The target is an Rha family transcriptional regulator from Acetobacter, or possibly one domain of it.

Target sequence: MSVACSIIDGLGGTRPAAKQFGLPPSTVQSWKKSGFIPVTRILLVEKITGIPREELRPDLFSRTTQETQG

The binder is a 78-residue minibinder with two helices, starting from this sequence: SNPEFSPLNYRIEKMKEAKAAKETEELRRNKRLVDEARRKGDKKLLARKERLHERAVERFARAVERAEKETEEEIAAQ

The predicted pose of the binder on its target:
């Protein structure tokens, strides 16, 4: 199962996911069919799902060092 | 025949991807530079590359917002 499919199914399917993203259902359905979330949507998906951007696209986003207060 | 598929929405996504392609390449390049600095163990170099990557992320985020607005304006002008 693709990452896109897993995310959309976890939000309740194409139409519930589209409502949460604020996007047309046809747009979200195309992500399921392709198996990929477009790069321009990675930050939106991170915001809605809480999945970190470096997990969605590890080739583009690096883990940032969290605060080092110790 | 999926009644939810829209060729217009597909075109919109491709237009946005094209408008942000340069910033996407910058992200990829900066990610590699961070990895390189981490492998070297040079704390000053790593901190610098992490700052550059963070700035690239900010530029990418703004490019995505701009691409969305410009694409919507182009569609509405038709």
């Amino acid at each position: 199962m693709s990452v896109a499919c897993s995310i959309i199914d976890g939000l309740g399917g194409t139409r519930p996911a589209a409502k949460q993203f604020g996007l047309p259902p046809s747009t979200v359905q195309s992500w399921k069919k392709s198996g990929f979330i477009p790069v321009t949507r990675i930050l939106l998906v991170e915001k809605i799902t809480g999945i970190p951007r470096e997990e969605l696209r590890p080739d583009l986003f690096s883990r940032t060092t969290q605060e080092t207060q110790g | 025949s999926n009644p939810e598929f829209s060729p217009l929405n597909y075109r919109i996504e491709k237009m946005k991807e094209a408008k942000a392609a340069k910033e996407t390449e910058e992200l990829r390049r900066n990610k590699r530079l961070v990895d390189e600095a981490r492998r070297k163990g040079d704390k000053k170099l790593l901190a610098r590359k992490e700052r550059l990557h963070e700035r690239a992320v900010e530029r990418f985020a703004r490019a995505v917002e701009r691409a969305e607005k410009e694409t919507e304006e182009e569609i509405a002008a038709q």

The site on the target spans three patches: a polar helical stretch around Ser26 and Thr27, another helix bearing Val39, Thr40, Arg41 and Leu43, and a loop in which hydrophobic Leu60 and Phe61 sit between Asp59 and Ser62. All structures and binding outcomes here come from computer prediction, with nothing measured at the bench. Each variant is made from the best design so far, the current lead, and compared with it.

## Variant 1: positions 28 and 57

Arg28Pro/Val57Thr is predicted to be very damaging. In the starting binder, Arg28 rests against the target's Leu60, and Val57 against its Phe61. The variant cannot be placed reliably on the target, so its contacts are unknown. Proline may distort the first helix, and threonine may suit an aromatic neighbour less well, but their effects cannot be separated.

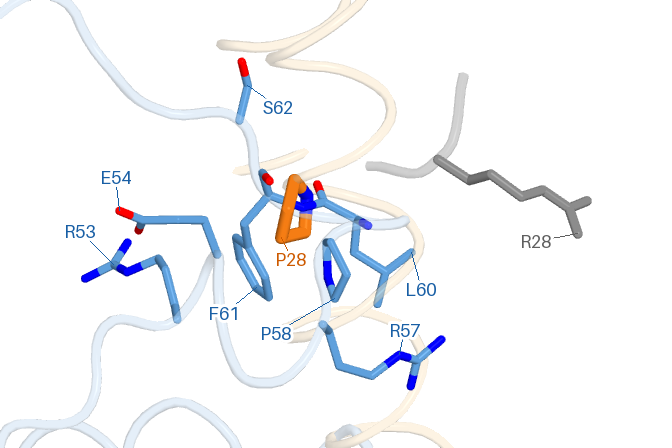
Arg28Pro laid onto the earlier design's pose, with the old side chain gray, the new one orange and target residues, including Arg57, Leu60 and Phe61, blue. In every panel, a dashed line is a polar contact in that particular model; only those that persist from model to model count as bonds in the text.

## Variant 2: positions 4 and 61

Predicted affinity is lower with Glu4Asp/Ala61Leu. Binder residue 4, in a loop, only grazes the target in either form. The new leucine in the second helix reaches target Leu43, while binder Phe60 loses its contact with that residue. One hydrophobic contact may simply displace another, though neither change is tested alone.

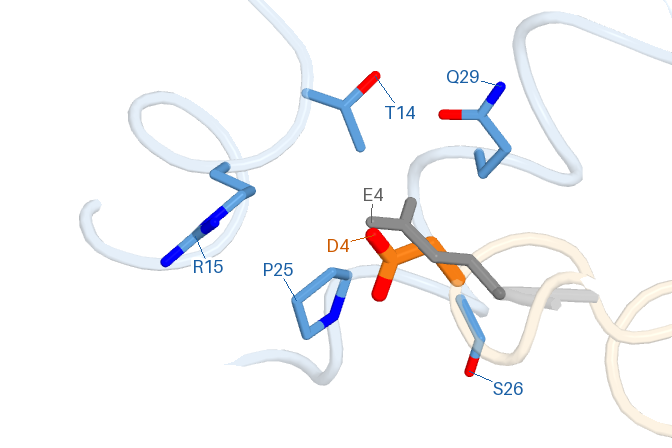
Glu4Asp near target Pro25, Ser26 and Gln29.

## Variant 3: position 22

Lys22Pro is predicted to be tolerated, leaving binding about the same. Neither residue makes a lasting contact with the target from this spot in the first helix. The starting design remains the current lead.

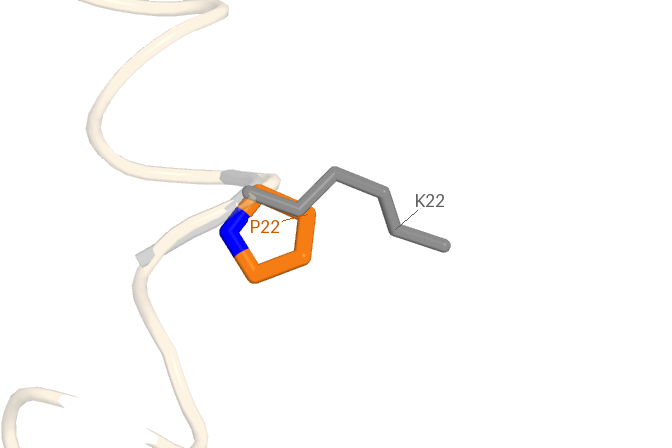
Lys22Pro, with no target residue near enough to draw.

## Variant 4: position 31

Lys31Arg brings a large predicted loss. The binder's lysine, in the first helix, donates a hydrogen bond to the backbone of target Pro58 and lies along the loop from Asp59 to Ser62. With arginine, no dependable bound arrangement emerges. Since the charge is preserved, side-chain shape probably matters here.

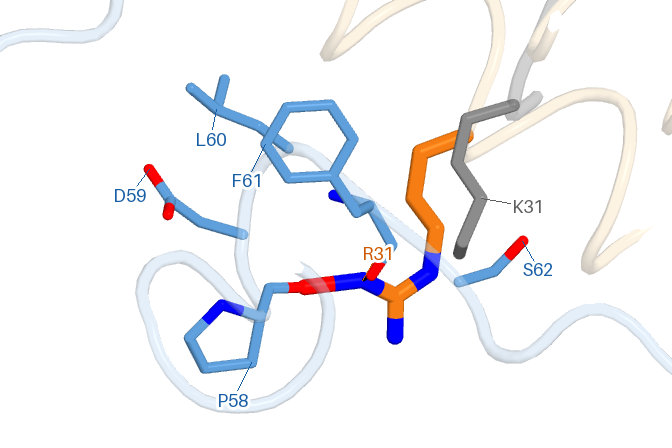
Lys31Arg beside the target loop from Pro58 to Ser62.

## Variant 5: position 53

His53Phe is expected to hurt. From the binder's second helix, histidine hydrogen-bonds to the backbone of target Leu60 and touches Phe61 and Ser62. Phenylalanine contacts target Phe61 and Thr64, but its ring cannot make the hydrogen bond, which is a likely reason for the loss.

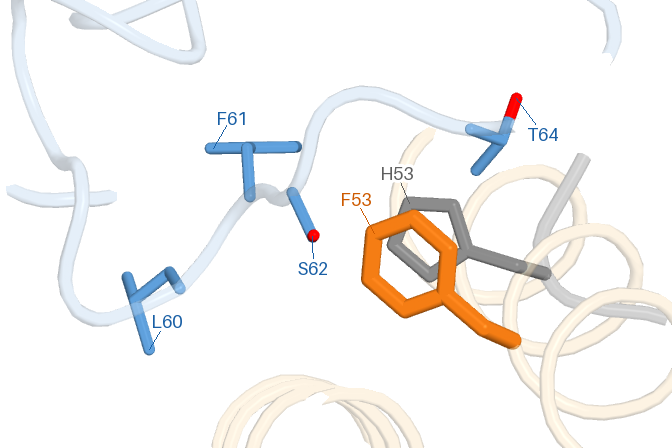
His53Phe with target Leu60, Phe61, Ser62 and Thr64.

## Variant 6: position 31

With Lys31Glu, predicted affinity is far lower. The complex again becomes too uncertain for contacts to be read. A charged glutamate cannot replace lysine as a donor to the backbone of target Pro58, and it may also be repelled by target Asp59.

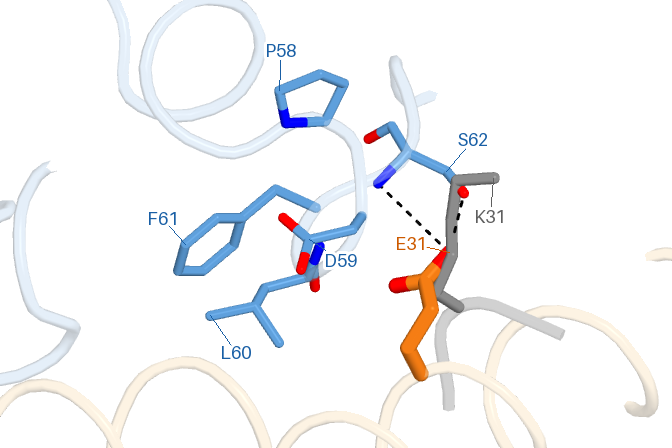
Lys31Glu next to target Pro58, Asp59 and their loop neighbours.

## Variant 7: position 16

Lys16Val is predicted to be advantageous and gives a new current lead. Lysine in the binder's first helix puts a positive charge near target Arg41. Valine removes that charge and settles against target Thr40, while binder Thr24 picks up a contact with target Val39. Relief of repulsion and added packing plausibly both contribute.

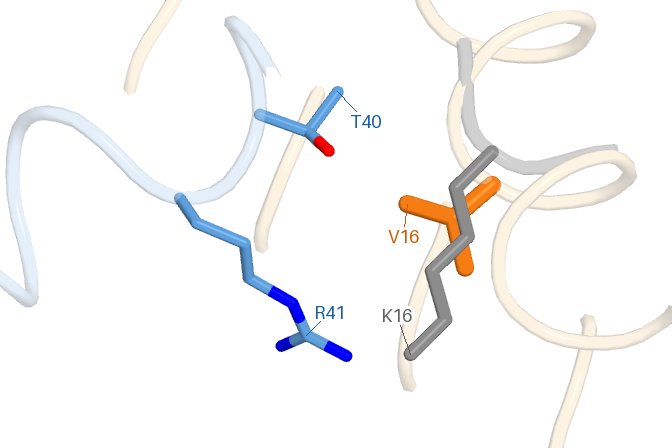
Lys16Val beside target Thr40 and Arg41.

## Variant 8: position 22

Lys22Pro, now made alongside Val16, yields a predicted gain and is carried forward. The position still has no consistent contact with the target, so contacts do not explain the result. The same change was neutral earlier, a reminder that a prediction in one sequence need not transfer to another.

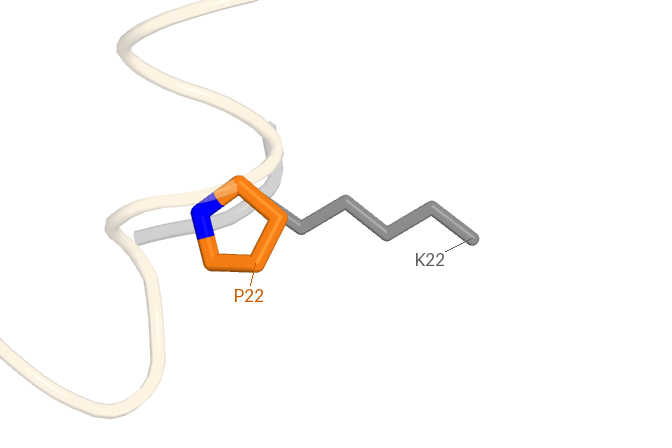
Lys22Pro, with the target too distant to appear.

## Variant 9: position 9

Asn9Arg lowers predicted affinity. The asparagine, early in the binder's first helix, touches target Pro24 and hydrogen-bonds to target Ser26. Arginine keeps only the proline contact, suggesting that the short amide is better placed to meet the serine.

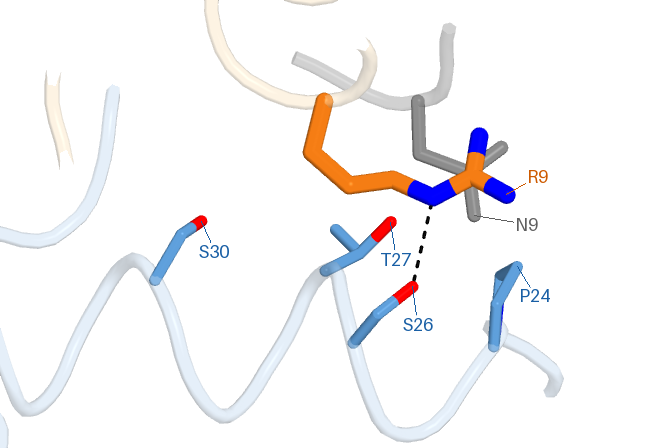
Asn9Arg with target Pro24, Ser26, Thr27 and Ser30.

## Variant 10: positions 4 and 27

Glu4Gln/Leu27Thr is expected to hurt badly. Binder residue 4 still skims target Ser26, and residue 27 still meets target Leu60 and Phe61. New contacts even appear, from binder Phe5, Val34 and Arg38 to target Lys33, Ser62 and Arg63, respectively. Smaller, more polar threonine may cover the hydrophobic pair poorly, although the glutamine could share the blame.

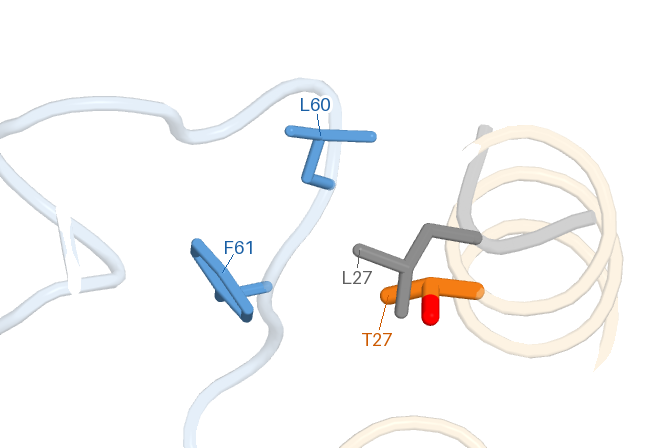
Leu27Thr against target Leu60 and Phe61.

## Variant 11: positions 27 and 60

Leu27Ala/Phe60Tyr produces a steep predicted loss. Where leucine meets both Leu60 and Phe61 of the target, alanine scarcely reaches Leu60. Tyrosine retains phenylalanine's contacts with target Val39 and Leu43, adding one with Phe61 and a hydrogen bond to the Val39 backbone. Lost leucine packing may outweigh these additions, but the tyrosine's own effect is unknown.

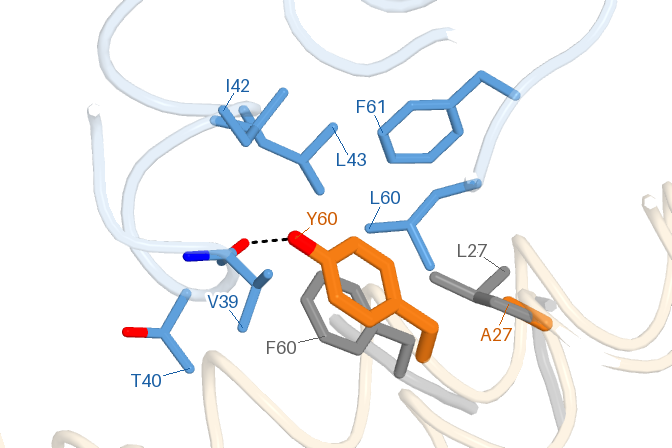
Leu27Ala/Phe60Tyr among target Val39, Leu43, Leu60 and Phe61.

## Variant 12: positions 6 and 54

Predicted affinity falls sharply with Ser6Asp/Glu54Lys. In the binder's loop, aspartate makes fuller contact with target Ser26 than serine does, while position 54 has no regular target partner before or after. Binder Thr24 loses touch with target Leu60. These small differences do not readily account for so large a drop.

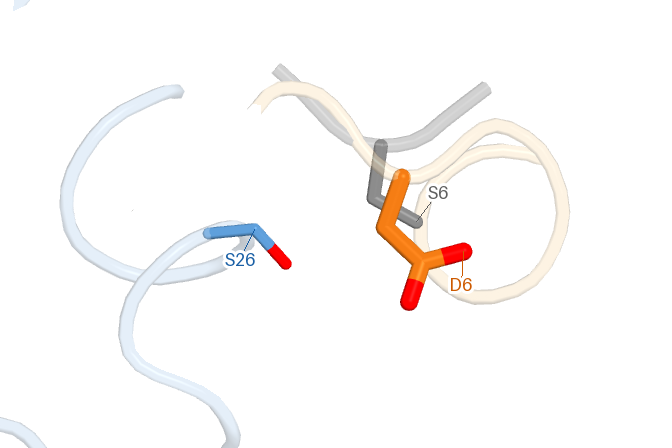
Ser6Asp next to target Ser26.

## Variant 13: position 4

Glu4Ile is predicted to be damaging. Both side chains merely brush target Ser26, but the binder's neighbouring Pro3 loses its contacts with target Thr14 and Pro25. The effect may therefore be indirect, through the way the binder's loop lies.

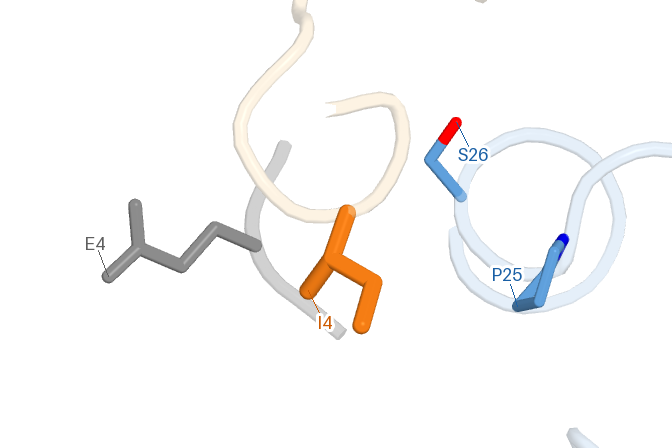
Glu4Ile near target Pro25 and Ser26.

## Variant 14: position 28

Arg28Ile is expected to hurt greatly. In the current lead, the arginine forms a salt bridge with target Asp59 and leans on Leu60, despite the target's positive Arg57 nearby. Isoleucine loses the bridge and hardly reaches Leu60. Binder Glu50 gains a contact with target Thr65, but binder Pro3 loses packing and Asn9 its hydrogen bond, so the arginine may help seat the whole binder.

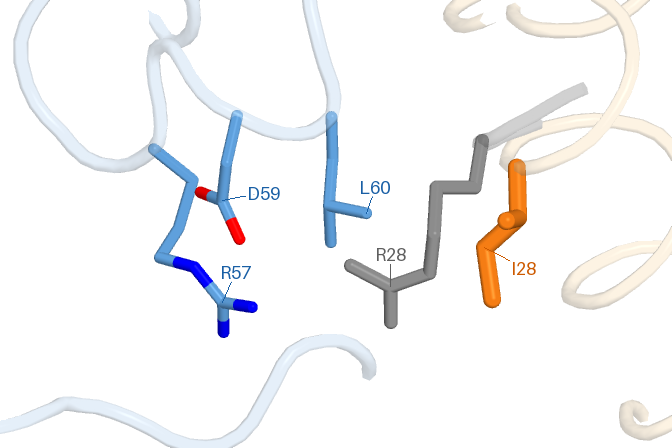
Arg28Ile with target Arg57, Asp59 and Leu60.

## Variant 15: position 24

Thr24Leu gives a predicted loss. Either residue contacts target Val39 and Leu60 from the first helix, but with leucine present, binder Phe60 no longer meets target Leu43. As in variant 2, added bulk may disturb a neighbour's packing.

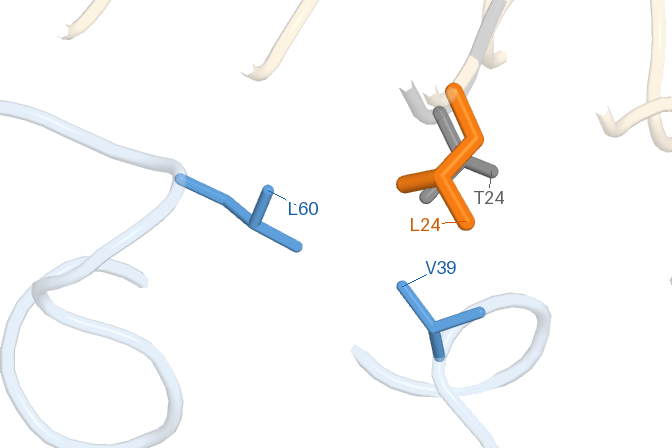
Thr24Leu beside target Val39 and Leu60.

## Variant 16: positions 31 and 68

Lys31Asn/Glu68Asp is expected to help, and both changes enter the current lead. Asparagine preserves lysine's loop contacts and its bond to the backbone of target Pro58, adding hydrogen bonds to the backbone of Asp59 and Ser62 and to the Ser62 side chain. Binder Asp35 also bonds to that serine, while binder Thr24 and His53 lose contact with target Leu60 and Ser62, respectively.

At binder position 68, both acids form a salt bridge with target Arg41. The compact amide at 31, able to donate and accept hydrogen bonds, offers a plausible explanation, but neither change is isolated and the credit belongs to the pair.

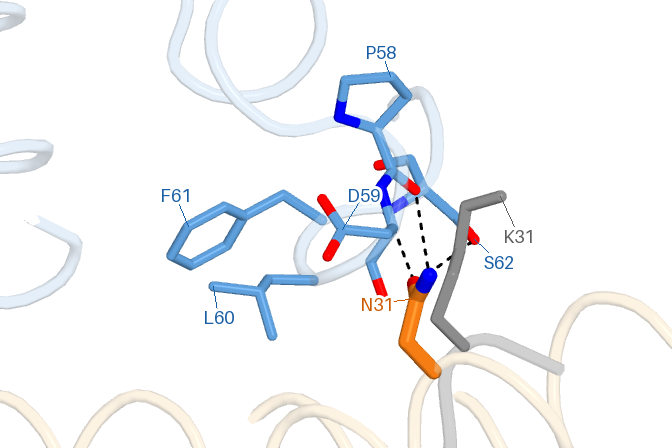
Lys31Asn along the target loop from Pro58 to Ser62.

## Variant 17: positions 60 and 64

Phe60Met/Val64Tyr is predicted to be severely damaging. In the binder's second helix, methionine keeps contact with target Val39 but gives up Leu43, and tyrosine extends from target Thr40 onto Val39. The binder shifts: its Thr24 regains target Leu60, while its Pro3 leaves target Thr14, Arg15 and Pro25. Redistributing bulk here may unseat the distant loop.

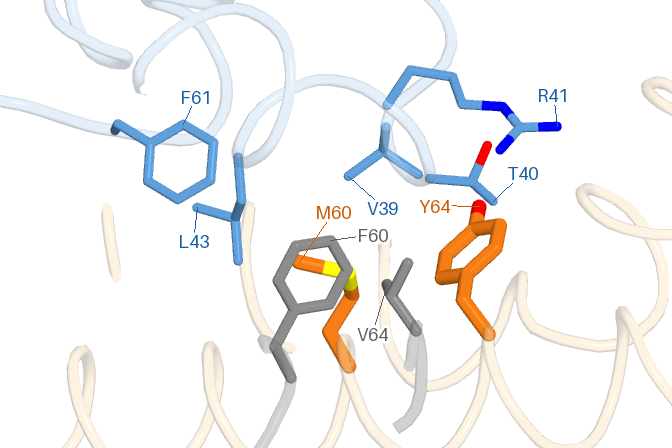
Phe60Met/Val64Tyr with target Val39, Thr40, Arg41, Leu43 and Phe61.

## The resulting design

The best design is variant 16, which carries Lys16Val/Lys22Pro/Lys31Asn/Glu68Asp. Its predicted binding is much better than that of the starting design, and its interface is modelled with confidence.

Final sequence: SNPEFSPLNYRIEKMVEAKAAPETEELRRNNRLVDEARRKGDKKLLARKERLHERAVERFARAVERADKETEEEIAAQ

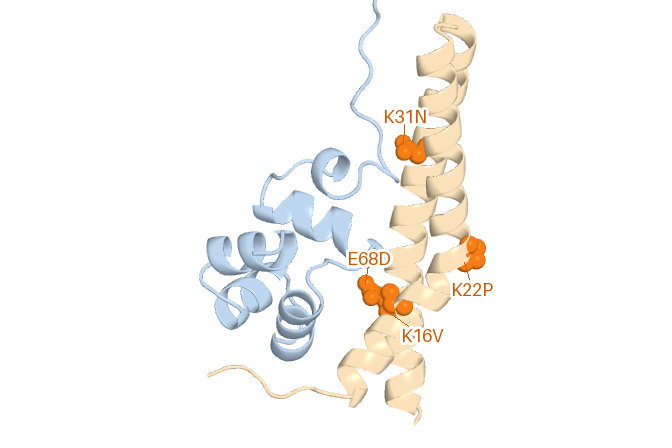
The final complex, with the target pale blue, the binder pale orange and the side chains that differ from the start as orange spheres.

## What this target wants from a binder

At the target's Pro58 to Ser62 loop, the predictions favor hydrophobic cover edged with well-placed polar groups. Binder Leu27 and Val57 supply the cover, Arg28 the salt bridge, and His53, Asp35 and Asn31 the hydrogen bonds, with Asn31 tested only together with Asp68.

Along the target's Val39 to Leu43 helix, they favor a binder with phenylalanine at 60, compact side chains at 16, 24 and 64, and acids at 13 and 68 facing target Arg41. Around target Ser26, binder Asn9 provides a hydrogen bond and Pro3 provides packing. Binder Pro22 is favored without an evident interface role.

The predictions argue against a positive charge at binder position 16, arginine or glutamate at 31, and replacements that remove the polar bonds at 9, 28 or 53. Isoleucine at 4 and leucine at 24 are also disfavored. Shrinking Leu27 or adding bulk at 61 or 64 looks risky too, though that evidence comes only from paired changes.